Q: Which surface of the target does the binder cover?

A: A mostly helical one, where leucines and aromatic side chains lie among charged groups. The target is a helix-turn-helix transcriptional regulator from Pseudomonadota, possibly just one domain, and its partner is an 82-residue minibinder.

Q: Here is the target sequence: MKTRTPDALERRLLADPLVRQAFDELAPQYAVARVLIEARARAGLSQAELARRMGTTQSVIARLESGRTAPSLRTLQRYAESVGGRLTVKIEA

And here is the starting binder: SPEETLEEIAEAFDKLAKGDQEALEKIVSLAEEVYKSGDAELMRAFIKEAEDVLDSVEDLSIKDKRLINSVVEVFQARLAAQ

What kind of evidence do we have?

A: All the structures and binding effects here are computed predictions, not measurements. Each mutant is built on, and compared with, the best design so far, called the baseline.

Q: Binder D55, in helix 3, forms salt bridges with target R63 and R68. Should D55->S be avoided?

A: Yes, predicted binding drops. Serine only grazes R68, and binder N69 loses its hydrogen bond to target Y30. Removing a negative charge beside two arginines is the likely cost.

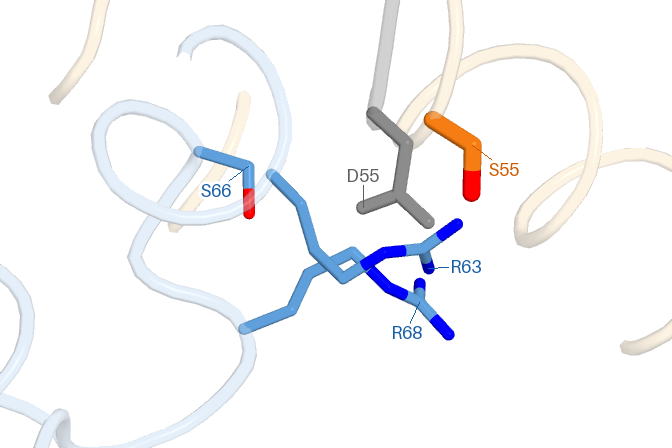
D55->S beside target R63, S66 and R68, with the old side chain gray, the new one orange and target residues blue. Dashes in these pictures mark polar contacts in a single prediction; the text counts only contacts that most of the models share.

Q: In binder helix 2, E25 pairs with target R4 and touches L9, while binder E32 pairs with target R12. Would E25->D/E32->Q bind less well than the baseline?

A: Yes, far less well in the prediction, with no reliable placement on the target. Shortening one acid and neutralizing the other may disrupt both salt bridges, but this mutant cannot separate their effects.

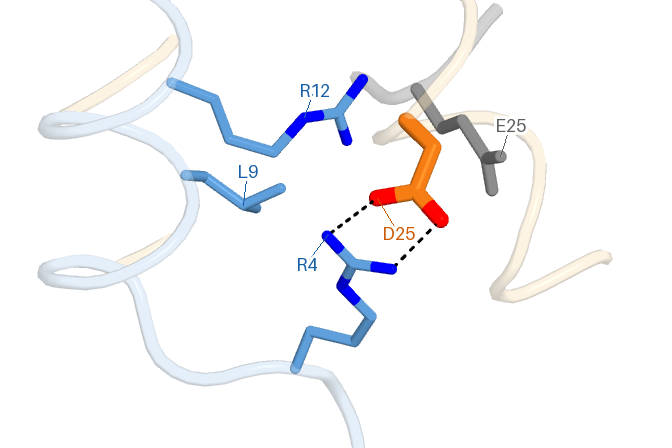
E25->D with target R4, L9 and R12.

Q: Binder V28, in helix 2, rests against target L9, R12 and L13, and binder E51, in helix 3, forms a salt bridge with target R68. Tell me plainly whether V28->G/E51->Q helps or harms.

A: It helps predicted binding, and both substitutions enter the baseline. G28 hardly reaches its neighbors, and Q51 touches R68 without the salt bridge. Binder E58 and K65 gain hydrogen bonds to target Q47 and Y30, and binder I62 reaches target I37, though binder S29 loses its bond to target R12. The binder may settle differently, but neither substitution can take the credit alone.

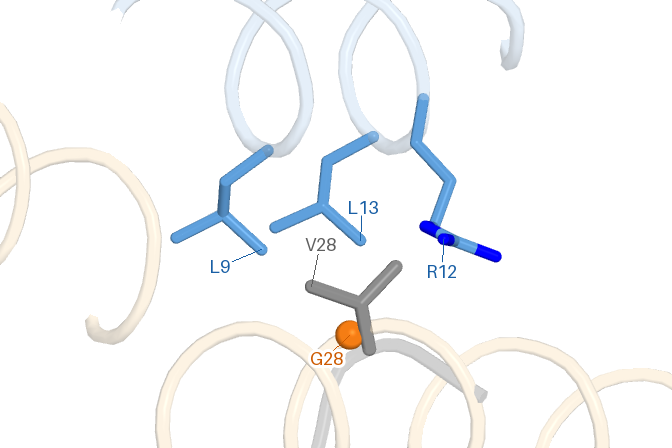
V28->G with target L9, R12 and L13.

Q: Binder D55 now touches target R63 and pairs with R68. Binder S70, in helix 4, sits against target A22 and F23, hydrogen-bonding to the latter's backbone. Can D55->Y/S70->E out-bind the baseline?

A: No, it is predicted to fall far short, and no dependable complex emerges. Tyrosine gives up a charge pair and glutamate may crowd a tight site; either could be responsible.

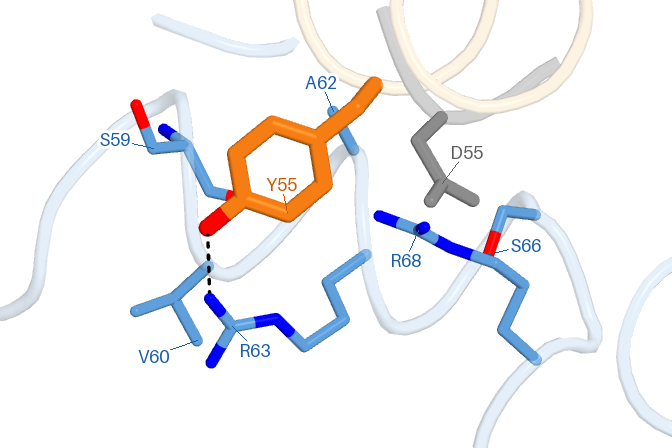
D55->Y with nearby target residues, including R63, S66 and R68.

Q: Binder I62, in helix 4, lies against target Y30, R34 and I37. Should I62->V be avoided?

A: No, it boosts predicted binding and joins the baseline. Valine keeps Y30 and R34 but loses I37, and the backbone bond from binder K65 to target Y30 disappears. These contacts don't explain the gain.

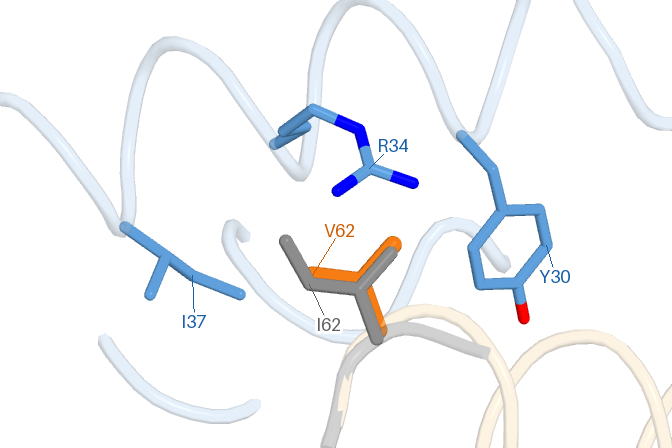
I62->V with target Y30, R34 and I37.

Q: Binder Q21, in helix 2, has no lasting target contact. Binder R66, in helix 4, hydrogen-bonds to the target's F23 backbone and lies along F23, A27 and Y30. Would Q21->S/R66->A bind less well?

A: Yes, modelled binding is much weaker, and the binder's position is uncertain. Losing arginine's long reach is the likelier cause, although the pair doesn't isolate it.

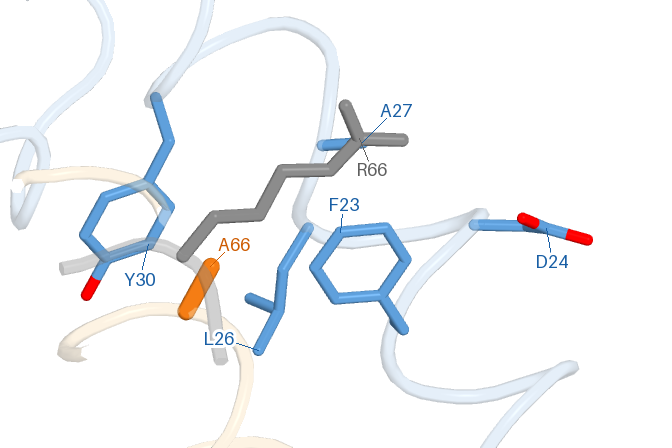
R66->A with target F23, D24, L26, A27 and Y30.

Q: Binder V71, in helix 4, touches target L13. Does V71->A help or harm?

A: It harms predicted binding greatly. Alanine still meets L13, but binder L24 leaves target L9, while binder S29 and D64 pick up target R12 and L9. Valine's extra carbons probably fill hydrophobic space that alanine cannot.

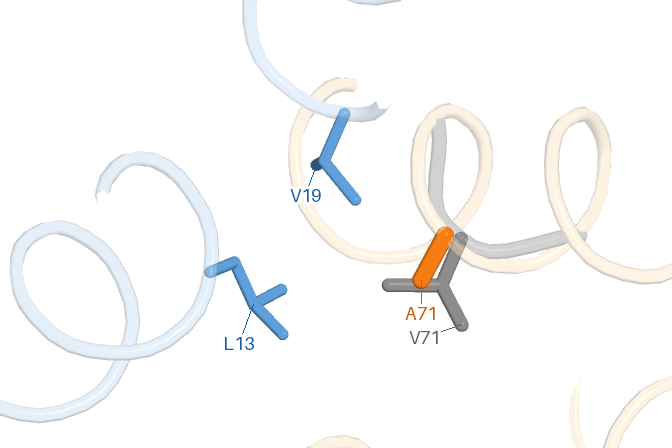
V71->A with target L13 and V19.

Q: Binder D55 meets target R63 and R68, and binder R66 spans target F23, A27 and Y30. Can D55->W/R66->S out-bind the baseline?

A: No, it falls far short in the prediction, without a trustworthy bound arrangement. Sacrificing both a salt bridge and arginine's packing plausibly costs too much, though their shares are unknown.

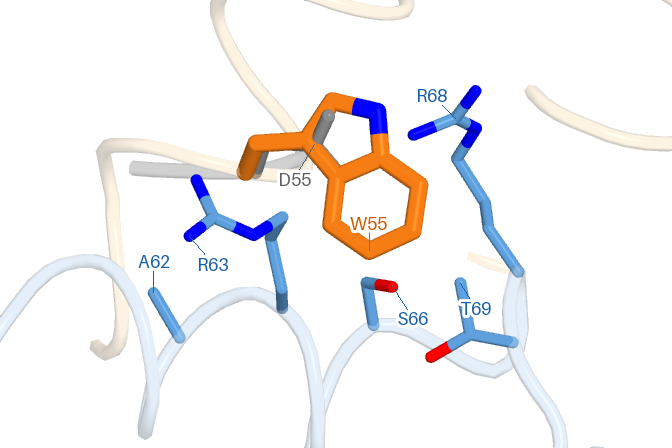
D55->W, overlaid on the earlier design's pose, with target A62, R63, S66, R68 and T69.

Q: Binder S29, in helix 2, grazes target R12, and binder L54, in helix 3, leans on target R68. Should S29->Y/L54->Y be avoided?

A: Yes, computed binding drops sharply. Y29 still only skims R12, while Y54 keeps R68 and adds target S66 and a hydrogen bond to target Y30. However, binder Q51 loses R68, and binder E58 loses its bonds to target R40 and Q47. The added bulk may displace more useful contacts than it makes.

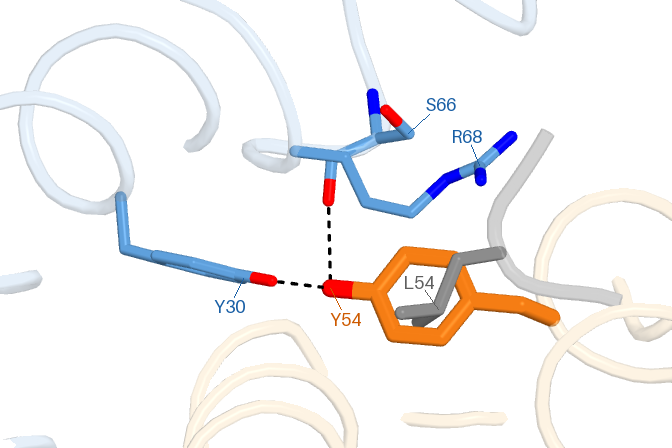
L54->Y with target Y30, S66 and R68.

Q: Binder Q21 has no regular partner, while binder S70 touches target A22 and bonds to the F23 backbone. Would Q21->F/S70->A bind less well?

A: Yes, it is expected to. F21 just brushes target T5. A70 keeps the packing but has no hydroxyl for the hydrogen bond, a plausible cause, though F21 may contribute.

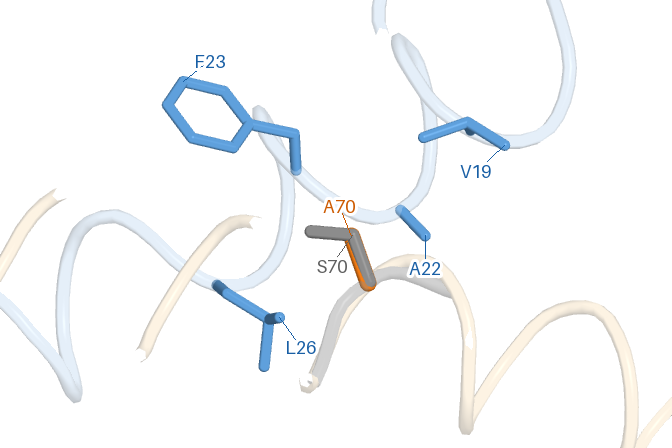
S70->A with target V19, A22, F23 and L26.

Q: Binder K63, in helix 4, forms salt bridges with target D7 and E10. Tell me plainly whether K63->Y helps or harms.

A: It harms predicted binding. Tyrosine hydrogen-bonds to E10 and reaches target F23, but that apparently cannot replace a positive charge beside two acids.

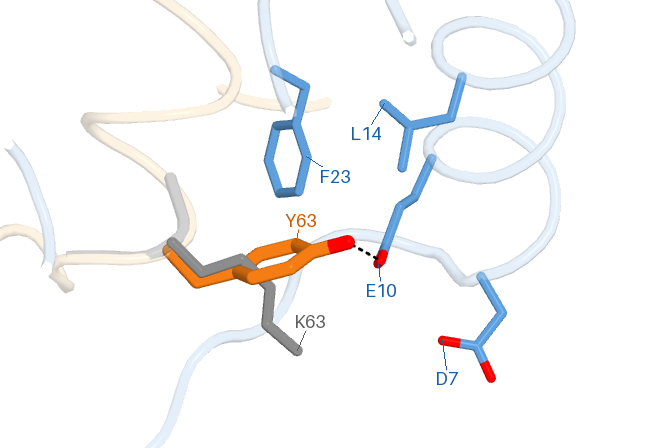
K63->Y with target D7, E10, L14 and F23.

Q: Binder R66 holds the target's F23 backbone and covers F23, A27 and Y30. Can R66->I alone out-bind the baseline?

A: No, it is computed to fall far short, with no convincing docked position. A short, branched hydrocarbon seems a poor substitute for a long side chain that donates hydrogen bonds.

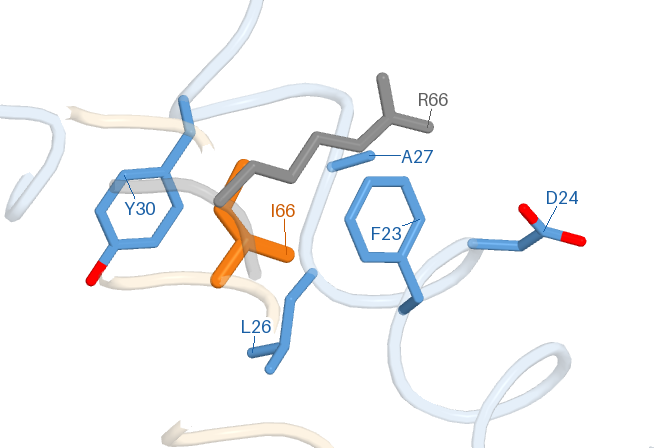
R66->I with target F23, D24, L26, A27 and Y30.

Q: Binder E73, in helix 4, touches target L26 and lies near target E25. Should E73->K be avoided?

A: No, it improves predicted binding and is carried into the baseline. Lysine keeps the L26 contact. No new salt bridge appears, so the benefit probably comes from relieving repulsion between the two glutamates.

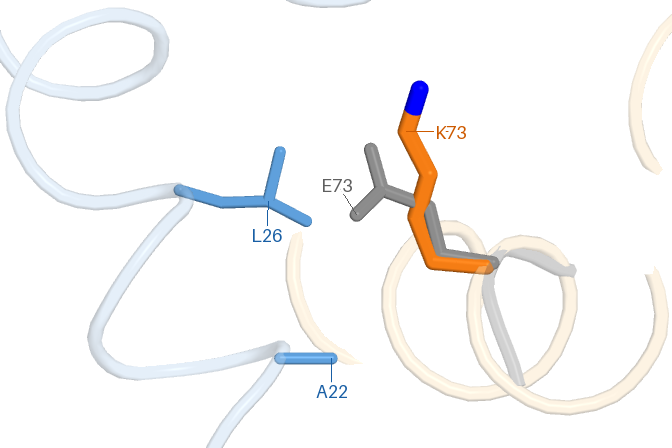
E73->K with target A22 and L26.

Q: Binder Q51 touches target R68, and binder L67, in helix 4, nestles among target L9, E10, L14 and F23. Would Q51->M/L67->V bind less well?

A: Yes, far less well, according to the prediction. M51 retains R68, while V67 keeps E10 and F23 and gains target L13 but loses L9 and L14. Valine may underfill this patch, though methionine's part is unresolved.

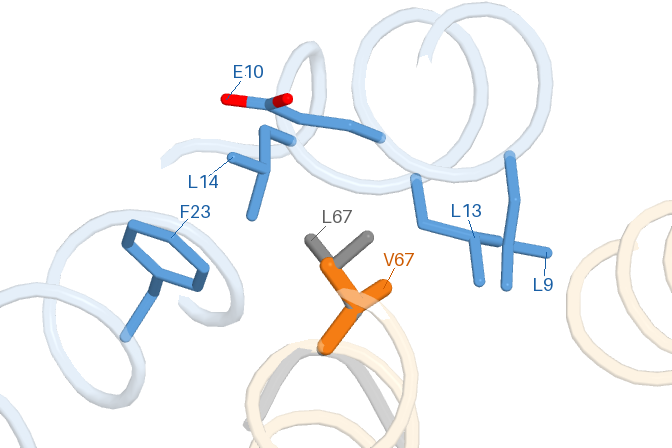
L67->V with target L9, E10, L13, L14 and F23.

Q: In binder helix 4, V62 touches target Y30 and R34, and N69 touches target L26 and hydrogen-bonds to Y30. Does V62->I/N69->D help or harm?

A: It harms modelled binding. I62 trades target R34 for I37, and D69 keeps asparagine's contacts. Binder S56 loses its bond to target Q58, and binder E58 its bonds to target R40 and Q47. The result fits the earlier preference for valine, but the added acid may also matter.

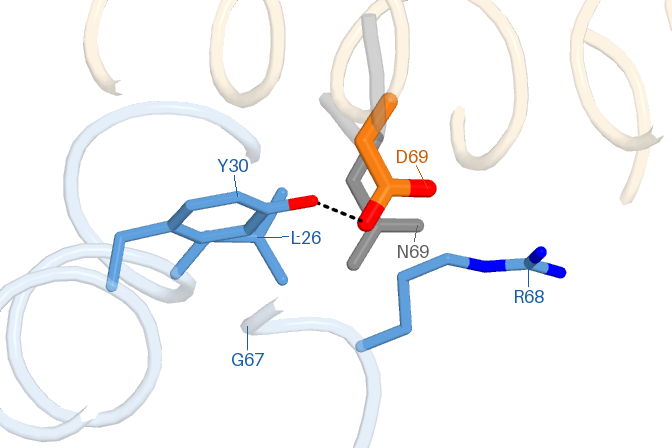
N69->D with target L26, Y30, G67 and R68.

Q: Binder A31, in helix 2, scarcely reaches target L13, and binder K63 now pairs with target E10. Can A31->F/K63->N out-bind the baseline?

A: No, the prediction is a tie, so the baseline stays. F31 meets target V19, and N63 replaces the salt bridge with a hydrogen bond to E10. New packing might offset the lost charge, but neither substitution is tested alone.

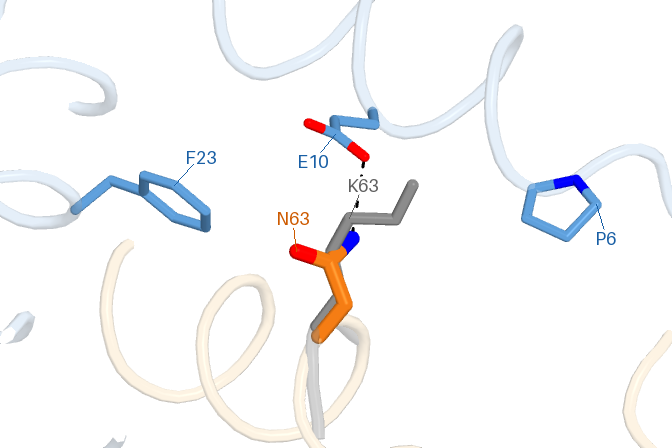
K63->N with target P6, E10 and F23.

Q: Binder R66 still bonds to the target's F23 backbone and contacts F23, A27 and Y30. Should R66->Q be avoided?

A: Yes, predicted binding drops. Glutamine preserves the hydrogen bond and both aromatic contacts but loses A27. It seems to do more of arginine's job than isoleucine does, while lacking the full length and charge.

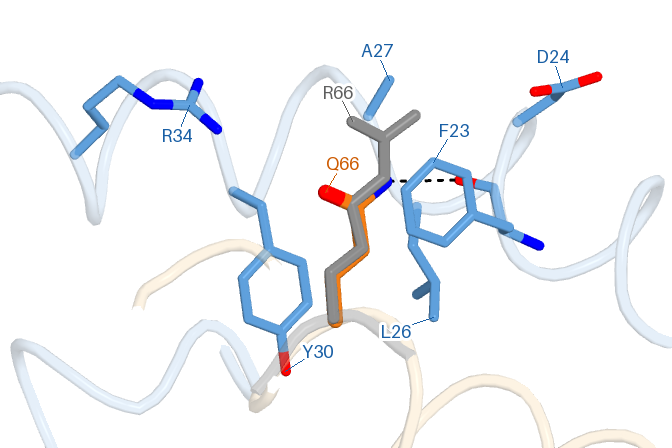
R66->Q with target F23, D24, L26, A27, Y30 and R34.

Q: Binder E25 now only brushes target R12. Would E25->D alone bind less well than the baseline?

A: No, it is predicted to bind about as well, and the baseline keeps glutamate. Aspartate makes only glancing contact with target A8 and R12. This casts suspicion on E32->Q in the earlier pair, although binder E25 had a salt bridge to lose in that design.

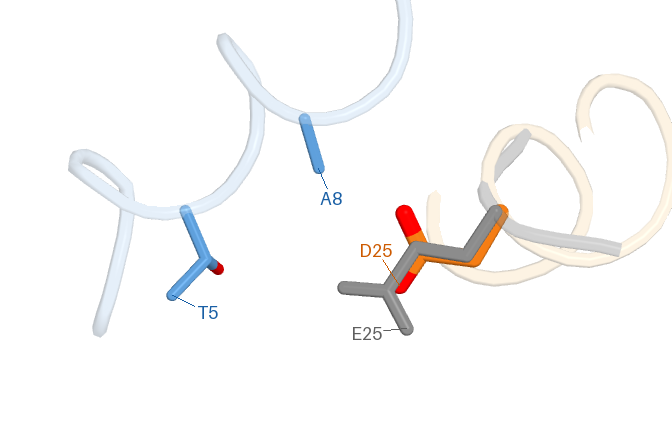
E25->D with target T5 and A8.

Q: Which design comes out best overall?

A: The one carrying V28->G/E51->Q/I62->V/E73->K. It is predicted to bind far better than the start, with a confidently modelled interface.

Its sequence is: SPEETLEEIAEAFDKLAKGDQEALEKIGSLAEEVYKSGDAELMRAFIKEAQDVLDSVEDLSVKDKRLINSVVKVFQARLAAQ

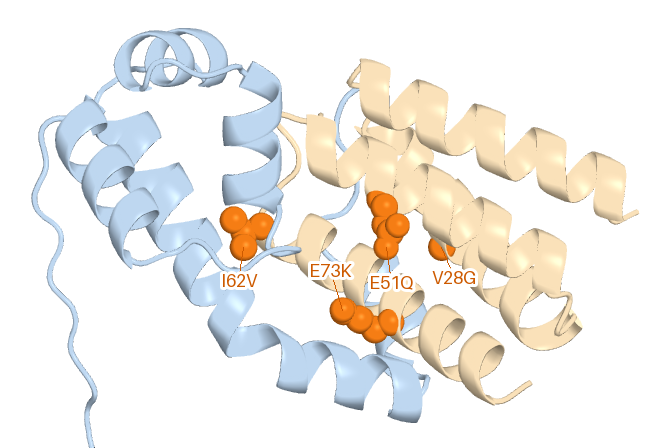
The whole final complex, with the target pale blue, the binder pale orange and side chains that differ from the start as orange spheres.

Q: What does this target want from a binder?

A: The predictions favor an interface carried mainly by binder helix 4. Single substitutions support arginine at 66 for reach and backbone hydrogen bonding, valine at 71 against target L13, lysine at 63 beside target E10, valine over isoleucine at 62, and lysine over glutamate at 73 near target E25. On helix 3, they support aspartate at 55, facing the target's arginines.

Paired substitutions suggest, less firmly, keeping leucine at binder position 67, a small hydrogen-bonding serine at 70 and an acid at 32, with G28 and Q51 favored together. The predictions argue against shortening binder R66 or V71, placing an acid beside target E25, or adding bulk that may pull the binder's loop residue E58 away from target R40 and Q47.